The target was a DUF1990 domain-containing protein from Corynebacterium, and the sequence used may represent just one domain of it. Its site lay mainly along a strand and the loop that follows, with a helix and other loops at the edges.

Target sequence: MKTSPLSYPESLHGTSEDLLIGNAKASKGWQITDRKLVLGYGEECFQNAVQQLFSWEAHQHAGITVTESDSIVELKFWSIRSYCRVLKSHQGSRRAILIYGTLEKHVERGEEAFEITMADNDQVTAHIVAFSKPAKWWAKLANPVVRLVQLRITDKYLEGLKP

Starting antibody Fv: VH: QVQLVQSGAEVKKPGASVKVSCKAFGYTFTGYLIHWVRQAPGQGLEWVGWINGYSGKTNYAQKFQGRVTMTRDTSISTAYMELSRLRSDDTAVYYCARETSYTFPLPIWGQGTMVTVSS VL: DIQMTQSPSSVSASVGDRVTIACRASESIFRSLNWYQQRPGKAPQLLIYAASNLHSGVPSRFSGSGSGTDFTLTINSLQPEDFATYYCQQSNRIRYTFGGGTKLEIK

In silico complex, binder last:
């Protein structure tokens, strides 16, 4: 069985979902992003958020241009390109989830999970978690700035899921 | 109690169409997807597709694209699956099932509807 | 679509035995694997979701394990009512797929 070309340890593949549900602690040395936003209520709110996520419009709102081919996506932010593989993509009745992880040749390496849920009371929530680590020496030096940009982009994703 | 009740058995000739109904009880019909799964005699389970009870949007297995149509009537909380241009190998029990949110399993199943296609 | 391969296709065992059923996916589905039991003449019933979580009312003698592409269902101390066919099913993608099934026969 071929190993995955993802740029982070195989033991961590898909574990961002565990962080979403609160069943795991971050591995040492990994930065964690964990942001939630109540988007509104009801089926129309839920379906709009799902459309915005899976059409990549939430990413475009954050200034990220997405080019998708099969399970591989290119995420372009200004002049920086990042290549990721989609690990999970599912749109259910009251939950949708999108997970992708970084491939080699990245400034950062890690995994990001996007979840949209509609609770029993029809409250619609977006939840984004990610674990990441700098992959290049210069990114390690500039990490506080890179971290602030990461957090801003995450907030922009959430804004792009609002009706 | 959450329950799915399906229409009764059908016998059809090759080339005809069949429409199976699935009436939902005990939950808000428009809040969930209804899946359709079939099983030929002595064979395994085969996923046919799903319909969104709210929007009416559908997704079909590739094998059935062009022959299956799923609809619903929200006023009576009922989902329908219609399969056209029937063949003898469409003889099967057709189940409806409701998914739930976490990891998307199918915990609630209808009793099944036997569709027999014979000349 | 993701292909799901079950093995064995059938197994004979005695009451009290431990039985293991395997399921393999054609690509990683992480933990999005569900197990169903179907008794003769009945609709399938959910046993295990998310690879290892027992559905409400399922006896503790059932357990599931695995992640990625390789999964197992284990029945400890087989009971007469466990005579059934068992199916794995992936829910990682929008189009579900089932394994071919494993028929468990009680000697």
């Amino acid at each position: 069985m071929k190993t995955s070309p993802l740029s982070y340890p195989e033991s961590l593949h898909g574990t961002s979902e565990d962080l979403l549900i609160g069943n795991a602690k971050a591995s040492k040395g990994w930065q964690i992003t964990d942001r939630k936003l109540v988007l509104g209520y009801g089926e129309e709110c839920f379906q709009n958020a799902v459309q915005q996520l899976f059409s990549w419009e939430a990413h475009q709102h954050a200034g990220i241009t997405v080019t998708e081919s099969d399970s591989i996506v290119e995420l372009k932010f200004w002049s920086i390109r990042s290549y990721c593989r989609v690990l999970k993509s599912h749109q259910g009745s009251r939950r949708a989830i999108l997970i992708y992880g970084t491939l080699e040749k990245h400034v950062e390496r890690g995994e990001e999970a996007f979840e949209i849920t509609m609770a029993d009371n029809d409250q619609v929530t977006a939840h984004i978690v990610a674990f990441s680590k700098p992959a290049k020496w210069w990114a390690k030096l500039a990490n506080p700035v890179v971290r602030l940009v990461q957090l801003r982009i995450t907030d922009k994703y959430l804004e792009g899921l609002k009706p | 109690q959450v329950q799915l009740v399906q229409s009764g058995a059908e016998v059809k000739k090759p080339g005809a169409s069949v429409k199976v109904s699935c009436k939902a009880f005990g939950y808000t019909f428009t809040g969930y997807l209804i899946h359709w799964v079939r099983q030929a005699p002595g064979q395994g389970l085969e996923w046919v597709g799903w319909i969104n009870g709210y929007s009416g949007k559908t997704n079909y297995a590739q094998k059935f694209q062009g022959r299956v149509t799923m609809t619903r009537d929200t006023s009576i909380s009922t989902a329908y699956m219609e399969l056209s241009r029937l063949r003898s190998d469409d003889t099967a029990v057709y189940y409806c099932a409701r998914e739930t949110s976490y990891t998307f399993p199918l915990p609630i199943w209808g009793q099944g509807t036997m569709v027999t296609v014979s000349s | 679509d993701i292909q799901m391969t079950q093995s064995p296709s059938s197994v004979s065992a005695s009451v009290g035995d431990r039985v293991t059923i395997a399921c393999r996916a054609s690509e990683s589905i992480f933990r999005s694997l569900n197990w169903y039991q179907q008794r003769p003449g009945k609709a399938p019933q959910l046993l295990i979701y998310a690879a290892s979580n027992l559905h409400s009312g399922v006896p503790s003698r059932f357990s599931g394990s695995g992640s990625g592409t390789d999964f197992t269902l284990t029945i400890n101390s087989l009971q007469p009512e466990d005579f059934a066919t068992y199916y794995c099913q992936q829910s990682n993608r929008i189009r579900y797929t089932f394994g071919g099934g494993t028929k468990l026969e009680i000697k």

All structures and outcomes here reflect how a prediction model saw the interface, and none was measured in a laboratory. Binder residues carry H: or L: for the heavy or light chain, target residues have no prefix, and numbering is sequential along each chain rather than by an antibody scheme.

In the starting model, the light chain held the strand: L:Asn92 hydrogen-bonded to the Leu87 backbone, L:Ser32 to Lys88 and L:Tyr96 to His90, while off to the side L:Arg31 formed a salt bridge with Asp18. The heavy chain covered the stretch from Gly92 to Arg95 with CDR-H1 and CDR-H3, and H:Tyr54 reached the helix at Glu43.

The first mutant, H:Glu99Asn in CDR-H3, was predicted to destabilize the complex. The glutamate had lain against Gly92 and Ser93, hydrogen-bonding to both the backbone and the side chain of the serine. Asparagine is shorter and uncharged, so it plausibly could not reproduce those bonds, although the mutant could not be placed reliably enough to check.

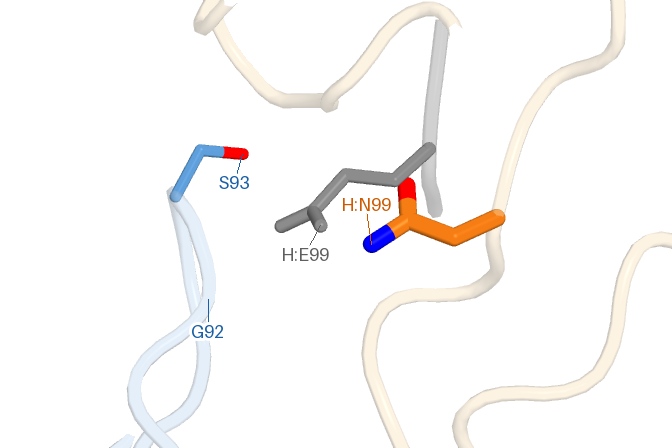
H:Glu99Asn beside Gly92 and Ser93, with the old side chain in gray, the new one in orange and target residues in blue. Here and below, any dashes link polar atoms that lie close in one sampled model; a bond that most other predictions lack is treated as absent in the text.

L:Asn92Tyr, in CDR-L3, was inferior to the starting design by the score. Asparagine had bonded to the Leu87 backbone while resting against Lys88. The model gave no trustworthy arrangement for the tyrosine mutant, but a bulky ring seemed a poor replacement for a compact amide paired with a strand's backbone.

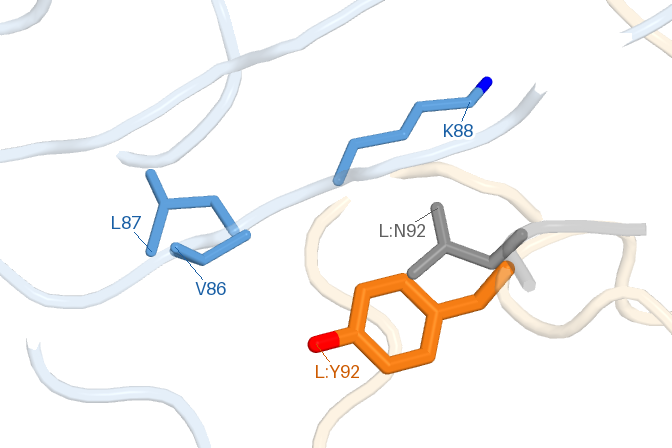
L:Asn92Tyr with Val86, Leu87 and Lys88 of the target.

H:Leu33Asn, in CDR-H1, was expected to enhance affinity greatly, and it became the incumbent. Leucine's contact with Gly92 disappeared, the backbone hydrogen bond to Ser93 remained, and H:Lys57 gained a hydrogen bond to Gln91. A polar side chain may have suited the exposed peptide groups of this loop better than a hydrophobic one, though such modest contact changes did not fully explain the size of the gain.

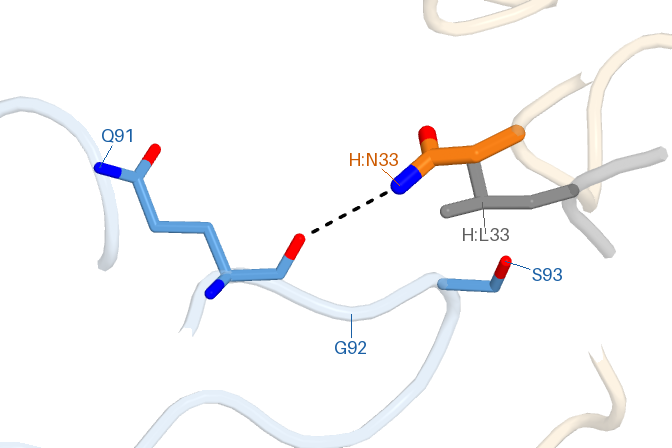
H:Leu33Asn next to Gln91, Gly92 and Ser93.

On that background, L:Phe30Trp in CDR-L1 was expected to reduce affinity. Phenylalanine had nestled against His13, Gly14 and Leu87, whereas tryptophan kept only Gly14 and Leu87. A backbone hydrogen bond from L:Arg93 to His90 appeared without making up the difference. The larger indole probably fitted this patch less well.

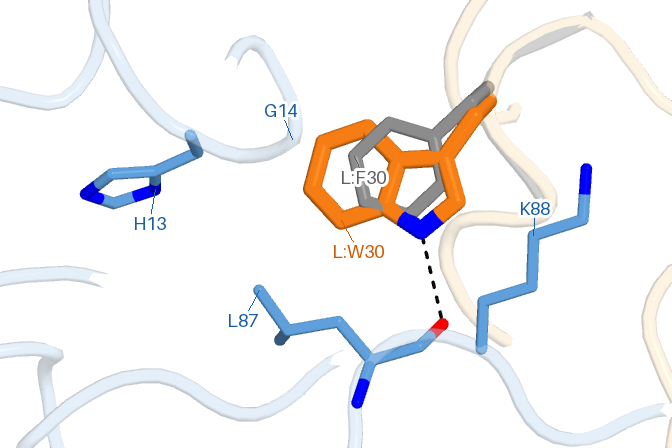
L:Phe30Trp among His13, Gly14, Leu87 and Lys88.

L:Tyr96Leu, in CDR-L3, left the score essentially unchanged, and the incumbent stayed. Tyrosine had both hydrogen-bonded to His90 and leaned on it, while leucine only grazed it. However, the backbones of L:Ser91 and L:Arg93 picked up hydrogen bonds to the same histidine, which may have compensated.

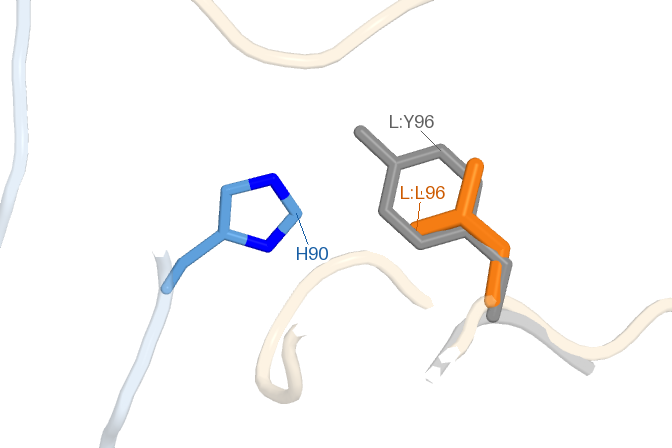
L:Tyr96Leu and the target's His90.

L:Ser91Leu, in the same loop, was predicted to destabilize the complex severely. Serine had made only a glancing contact with His90, so there was little direct interaction to lose, and the mutant yielded no dependable binding geometry. One reasonable inference was that the position had little room, and that a branched side chain crowded the histidine or the neighbouring binder loops.

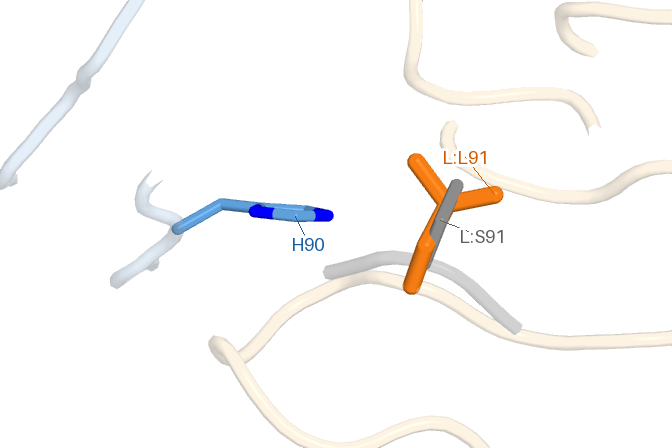
L:Ser91Leu near His90, with the mutant laid onto the earlier design's pose.

Next door, L:Asn92Val proved far inferior by the score. Valine preserved the contact with Lys88 and the main-chain pairing with Ser89, but its side chain could not donate the hydrogen bond to the Leu87 backbone. L:Arg93 bonded to that backbone instead, without rescuing the design. Together with the tyrosine result, this suggested that the asparagine amide itself mattered.

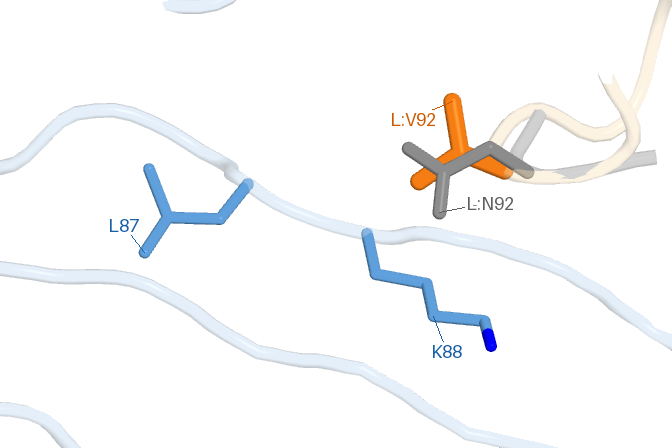
L:Asn92Val alongside Leu87 and Lys88.

H:Ser101Pro, in CDR-H3, was predicted to stabilize the complex and was carried forward with H:Asn33. Serine had touched Arg94 and paired with its backbone. Proline kept both interactions, added contact with Ser93 and extended the backbone pairing to Arg95. Nearby, H:Tyr102 gained a hydrogen bond to Asp120, while H:Phe104 lost contact with Ile97. Proline has no backbone NH to donate, but its ring restricts the chain and may have held its carbonyl in a good position to accept hydrogen bonds from the target.

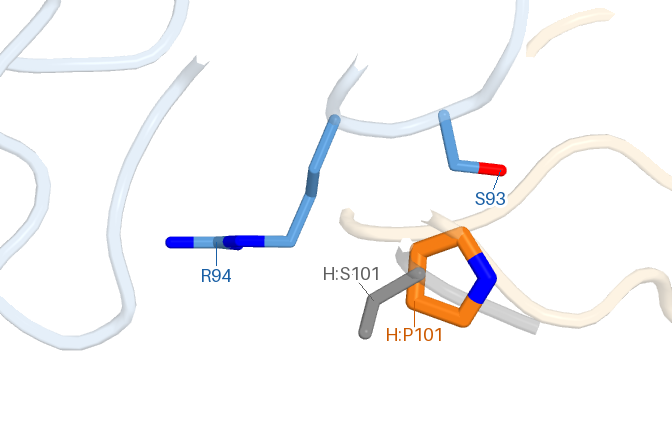
H:Ser101Pro with Ser93 and Arg94.

The double mutant combining H:Thr100Asp in CDR-H3 with L:Arg93Met in CDR-L3 was superior by the score, and both substitutions entered the incumbent. Neither threonine nor aspartate at H:100 made a persistent target contact. At L:93, arginine had touched Val86 and bonded to its backbone, whereas methionine lay along Val86, Leu87, Lys88 and Ser89, as a flexible nonpolar side chain can.

The heavy chain's contacts also shifted. H:Trp50 met His90, H:Tyr54 bonded to Glu44, and the backbone bond to Ser93 passed from H:Asn33 to H:Gly31. H:Glu99 gave up its contact with Gly92 and its bond to the Ser93 backbone. Methionine's broader coverage was an attractive explanation, but neither substitution was tested alone.

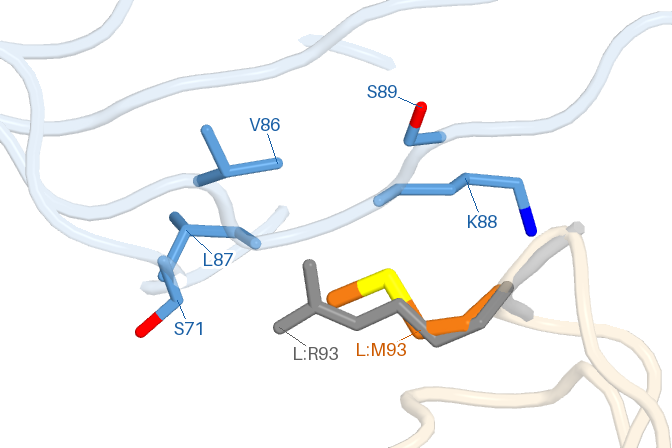
L:Arg93Met with Ser71 and the strand from Val86 to Ser89.

With H:Tyr102Trp in CDR-H3, predicted affinity was about level with the incumbent's, so tyrosine was retained. It had rested on Arg94 and made hydrogen bonds to that residue, to the Met118 backbone and, through its own backbone, to Arg95. Tryptophan lost those bonds but spread across Arg94, Arg95, Thr117, Met118 and Ala119. Wider packing apparently balanced the loss of polar contacts.

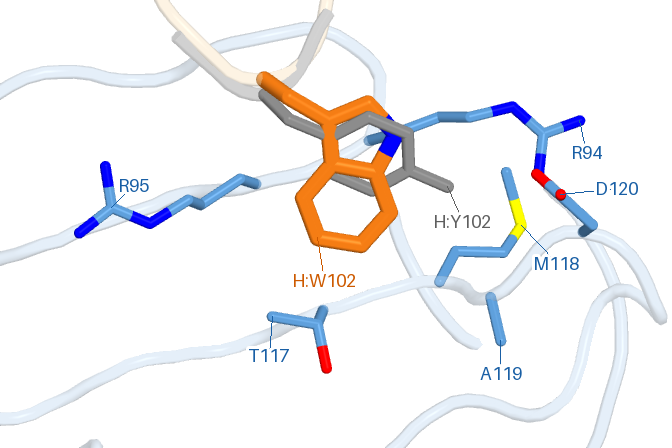
H:Tyr102Trp beside Arg94, Arg95 and the segment from Thr117 to Asp120.

Pairing L:Asn92Val with the reversion L:Met93Arg was expected to reduce affinity. Valine again kept Lys88 and Ser89 but lost the bond to Leu87. Arginine bonded to the backbones of Val86 and Leu87 in place of methionine's packing, and H:Trp50 came away from His90. The result agreed with valine's earlier showing, although the cost could not be divided between the two substitutions.

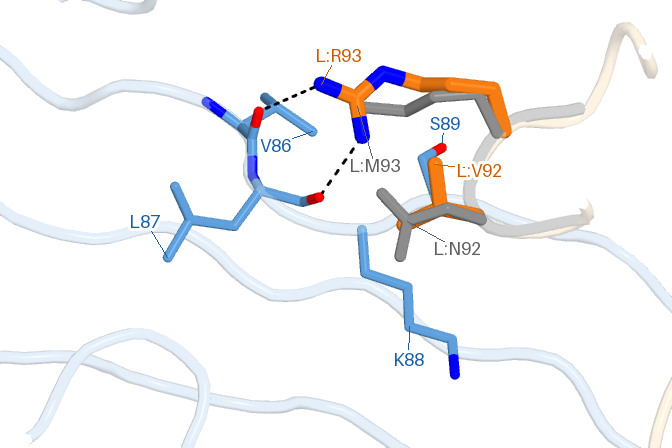
L:Asn92Val and L:Met93Arg along Val86, Leu87, Lys88 and Ser89.

A mutant carrying both H:Tyr102Phe and L:Ser91Tyr was predicted to destabilize the complex. Phenylalanine, lacking the hydroxyl, lay against Arg94 and Arg95 with none of the former hydrogen bonds. L:Tyr91 made a backbone bond to His90, and L:Arg31 regained its salt bridge with Asp18. However, H:Trp50 and H:Glu99 no longer packed against His90, and L:Ile94 lost Gln91. Those losses fitted the idea of crowding at L:91, but the missing hydroxyl at H:102 could also have contributed.

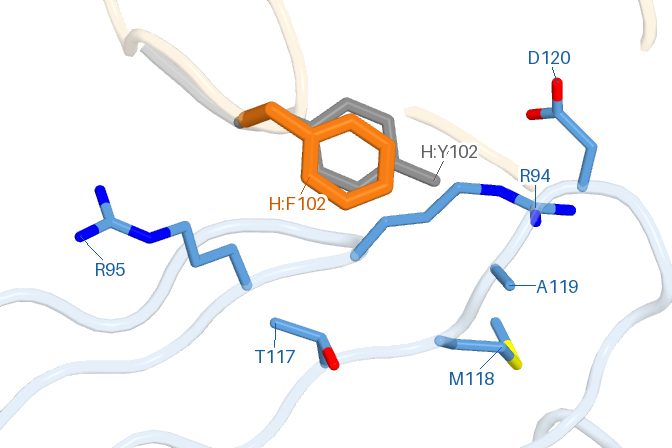
H:Tyr102Phe with Arg94, Arg95 and residues Thr117 to Asp120.

H:Lys57Asn, in CDR-H2, was comparable to the incumbent by the score and was not adopted. Lysine had hydrogen-bonded to Gln91, while the shorter asparagine merely brushed Gln47 on the helix. The lysine's bond therefore seemed dispensable in this background, which cautioned against crediting it for the earlier gain from H:Leu33Asn.

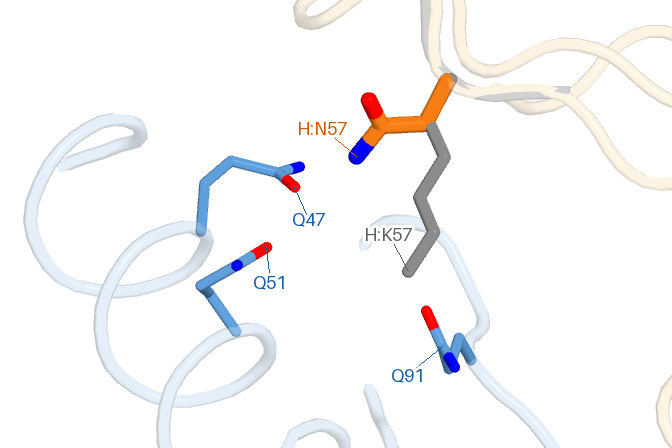
H:Lys57Asn near Gln47, Gln51 and Gln91.

For H:Phe104Ile in CDR-H3, the prediction was reduced affinity. The phenyl ring had spanned His90, Gly92 and Arg95, but isoleucine reached only His90. H:Asn33 and H:Glu99 recovered hydrogen bonds to Ser93, while H:Gly31 lost its bond to that serine, H:Tyr54 its bond to Glu44, and H:Trp50 its contact with His90. The broad, flat ring probably helped seat the heavy chain across the junction of strand and loop.

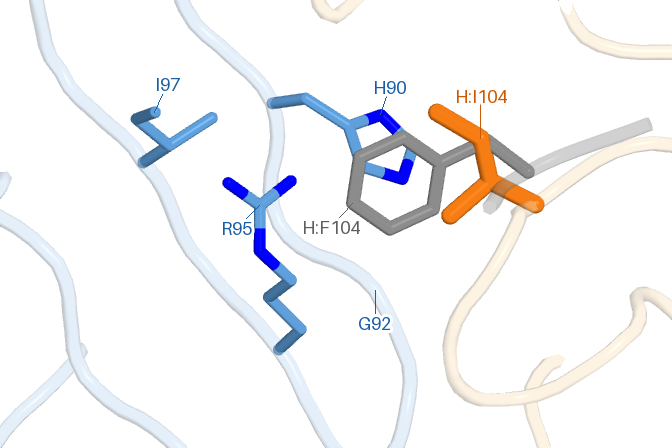
H:Phe104Ile among His90, Gly92, Arg95 and Ile97.

The best design of the series thus carried H:Leu33Asn, H:Thr100Asp, H:Ser101Pro and L:Arg93Met. It was far superior to the start by the score, and its interface was predicted with confidence.

Final sequences: VH: QVQLVQSGAEVKKPGASVKVSCKAFGYTFTGYNIHWVRQAPGQGLEWVGWINGYSGKTNYAQKFQGRVTMTRDTSISTAYMELSRLRSDDTAVYYCAREDPYTFPLPIWGQGTMVTVSS VL: DIQMTQSPSSVSASVGDRVTIACRASESIFRSLNWYQQRPGKAPQLLIYAASNLHSGVPSRFSGSGSGTDFTLTINSLQPEDFATYYCQQSNMIRYTFGGGTKLEIK

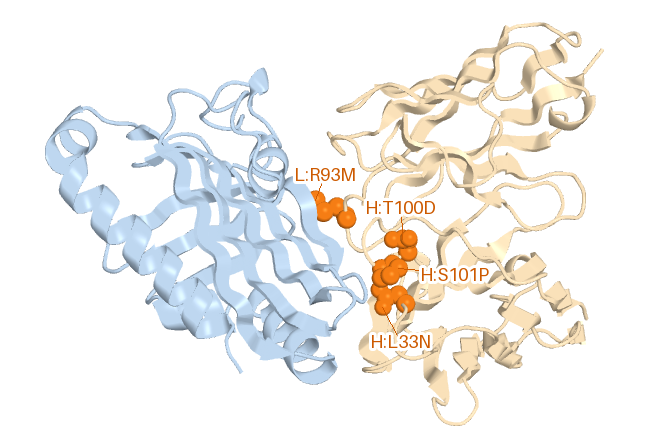
The whole final complex, with the target in pale blue, the binder in pale orange and the side chains that differ from the start as orange spheres.

Overall, the predictions favored a binder that followed the target's backbone from Val86 to Arg95 and surrounded His90. Along the strand, they favored asparagine at L:92 to bond to the Leu87 backbone, phenylalanine at L:30, and methionine at L:93, the last supported only in combination with aspartate at H:100. Toward the loop, they favored a small polar asparagine at H:33, which in the final model bonded to the Gln91 backbone, and proline at H:101 for main-chain pairing with Arg94 and Arg95. Glutamate at H:99, finally bonded to His90, and a phenyl ring at H:104 completed the core.

There was more latitude at H:57, L:96 and H:102, where asparagine, leucine and tryptophan, respectively, made little difference. The predictions argued against adding bulk at L:91 or L:30, replacing the L:92 amide with a hydrophobic or aromatic group, and trading H:Glu99 for a shorter neutral residue or H:Phe104 for a smaller aliphatic one.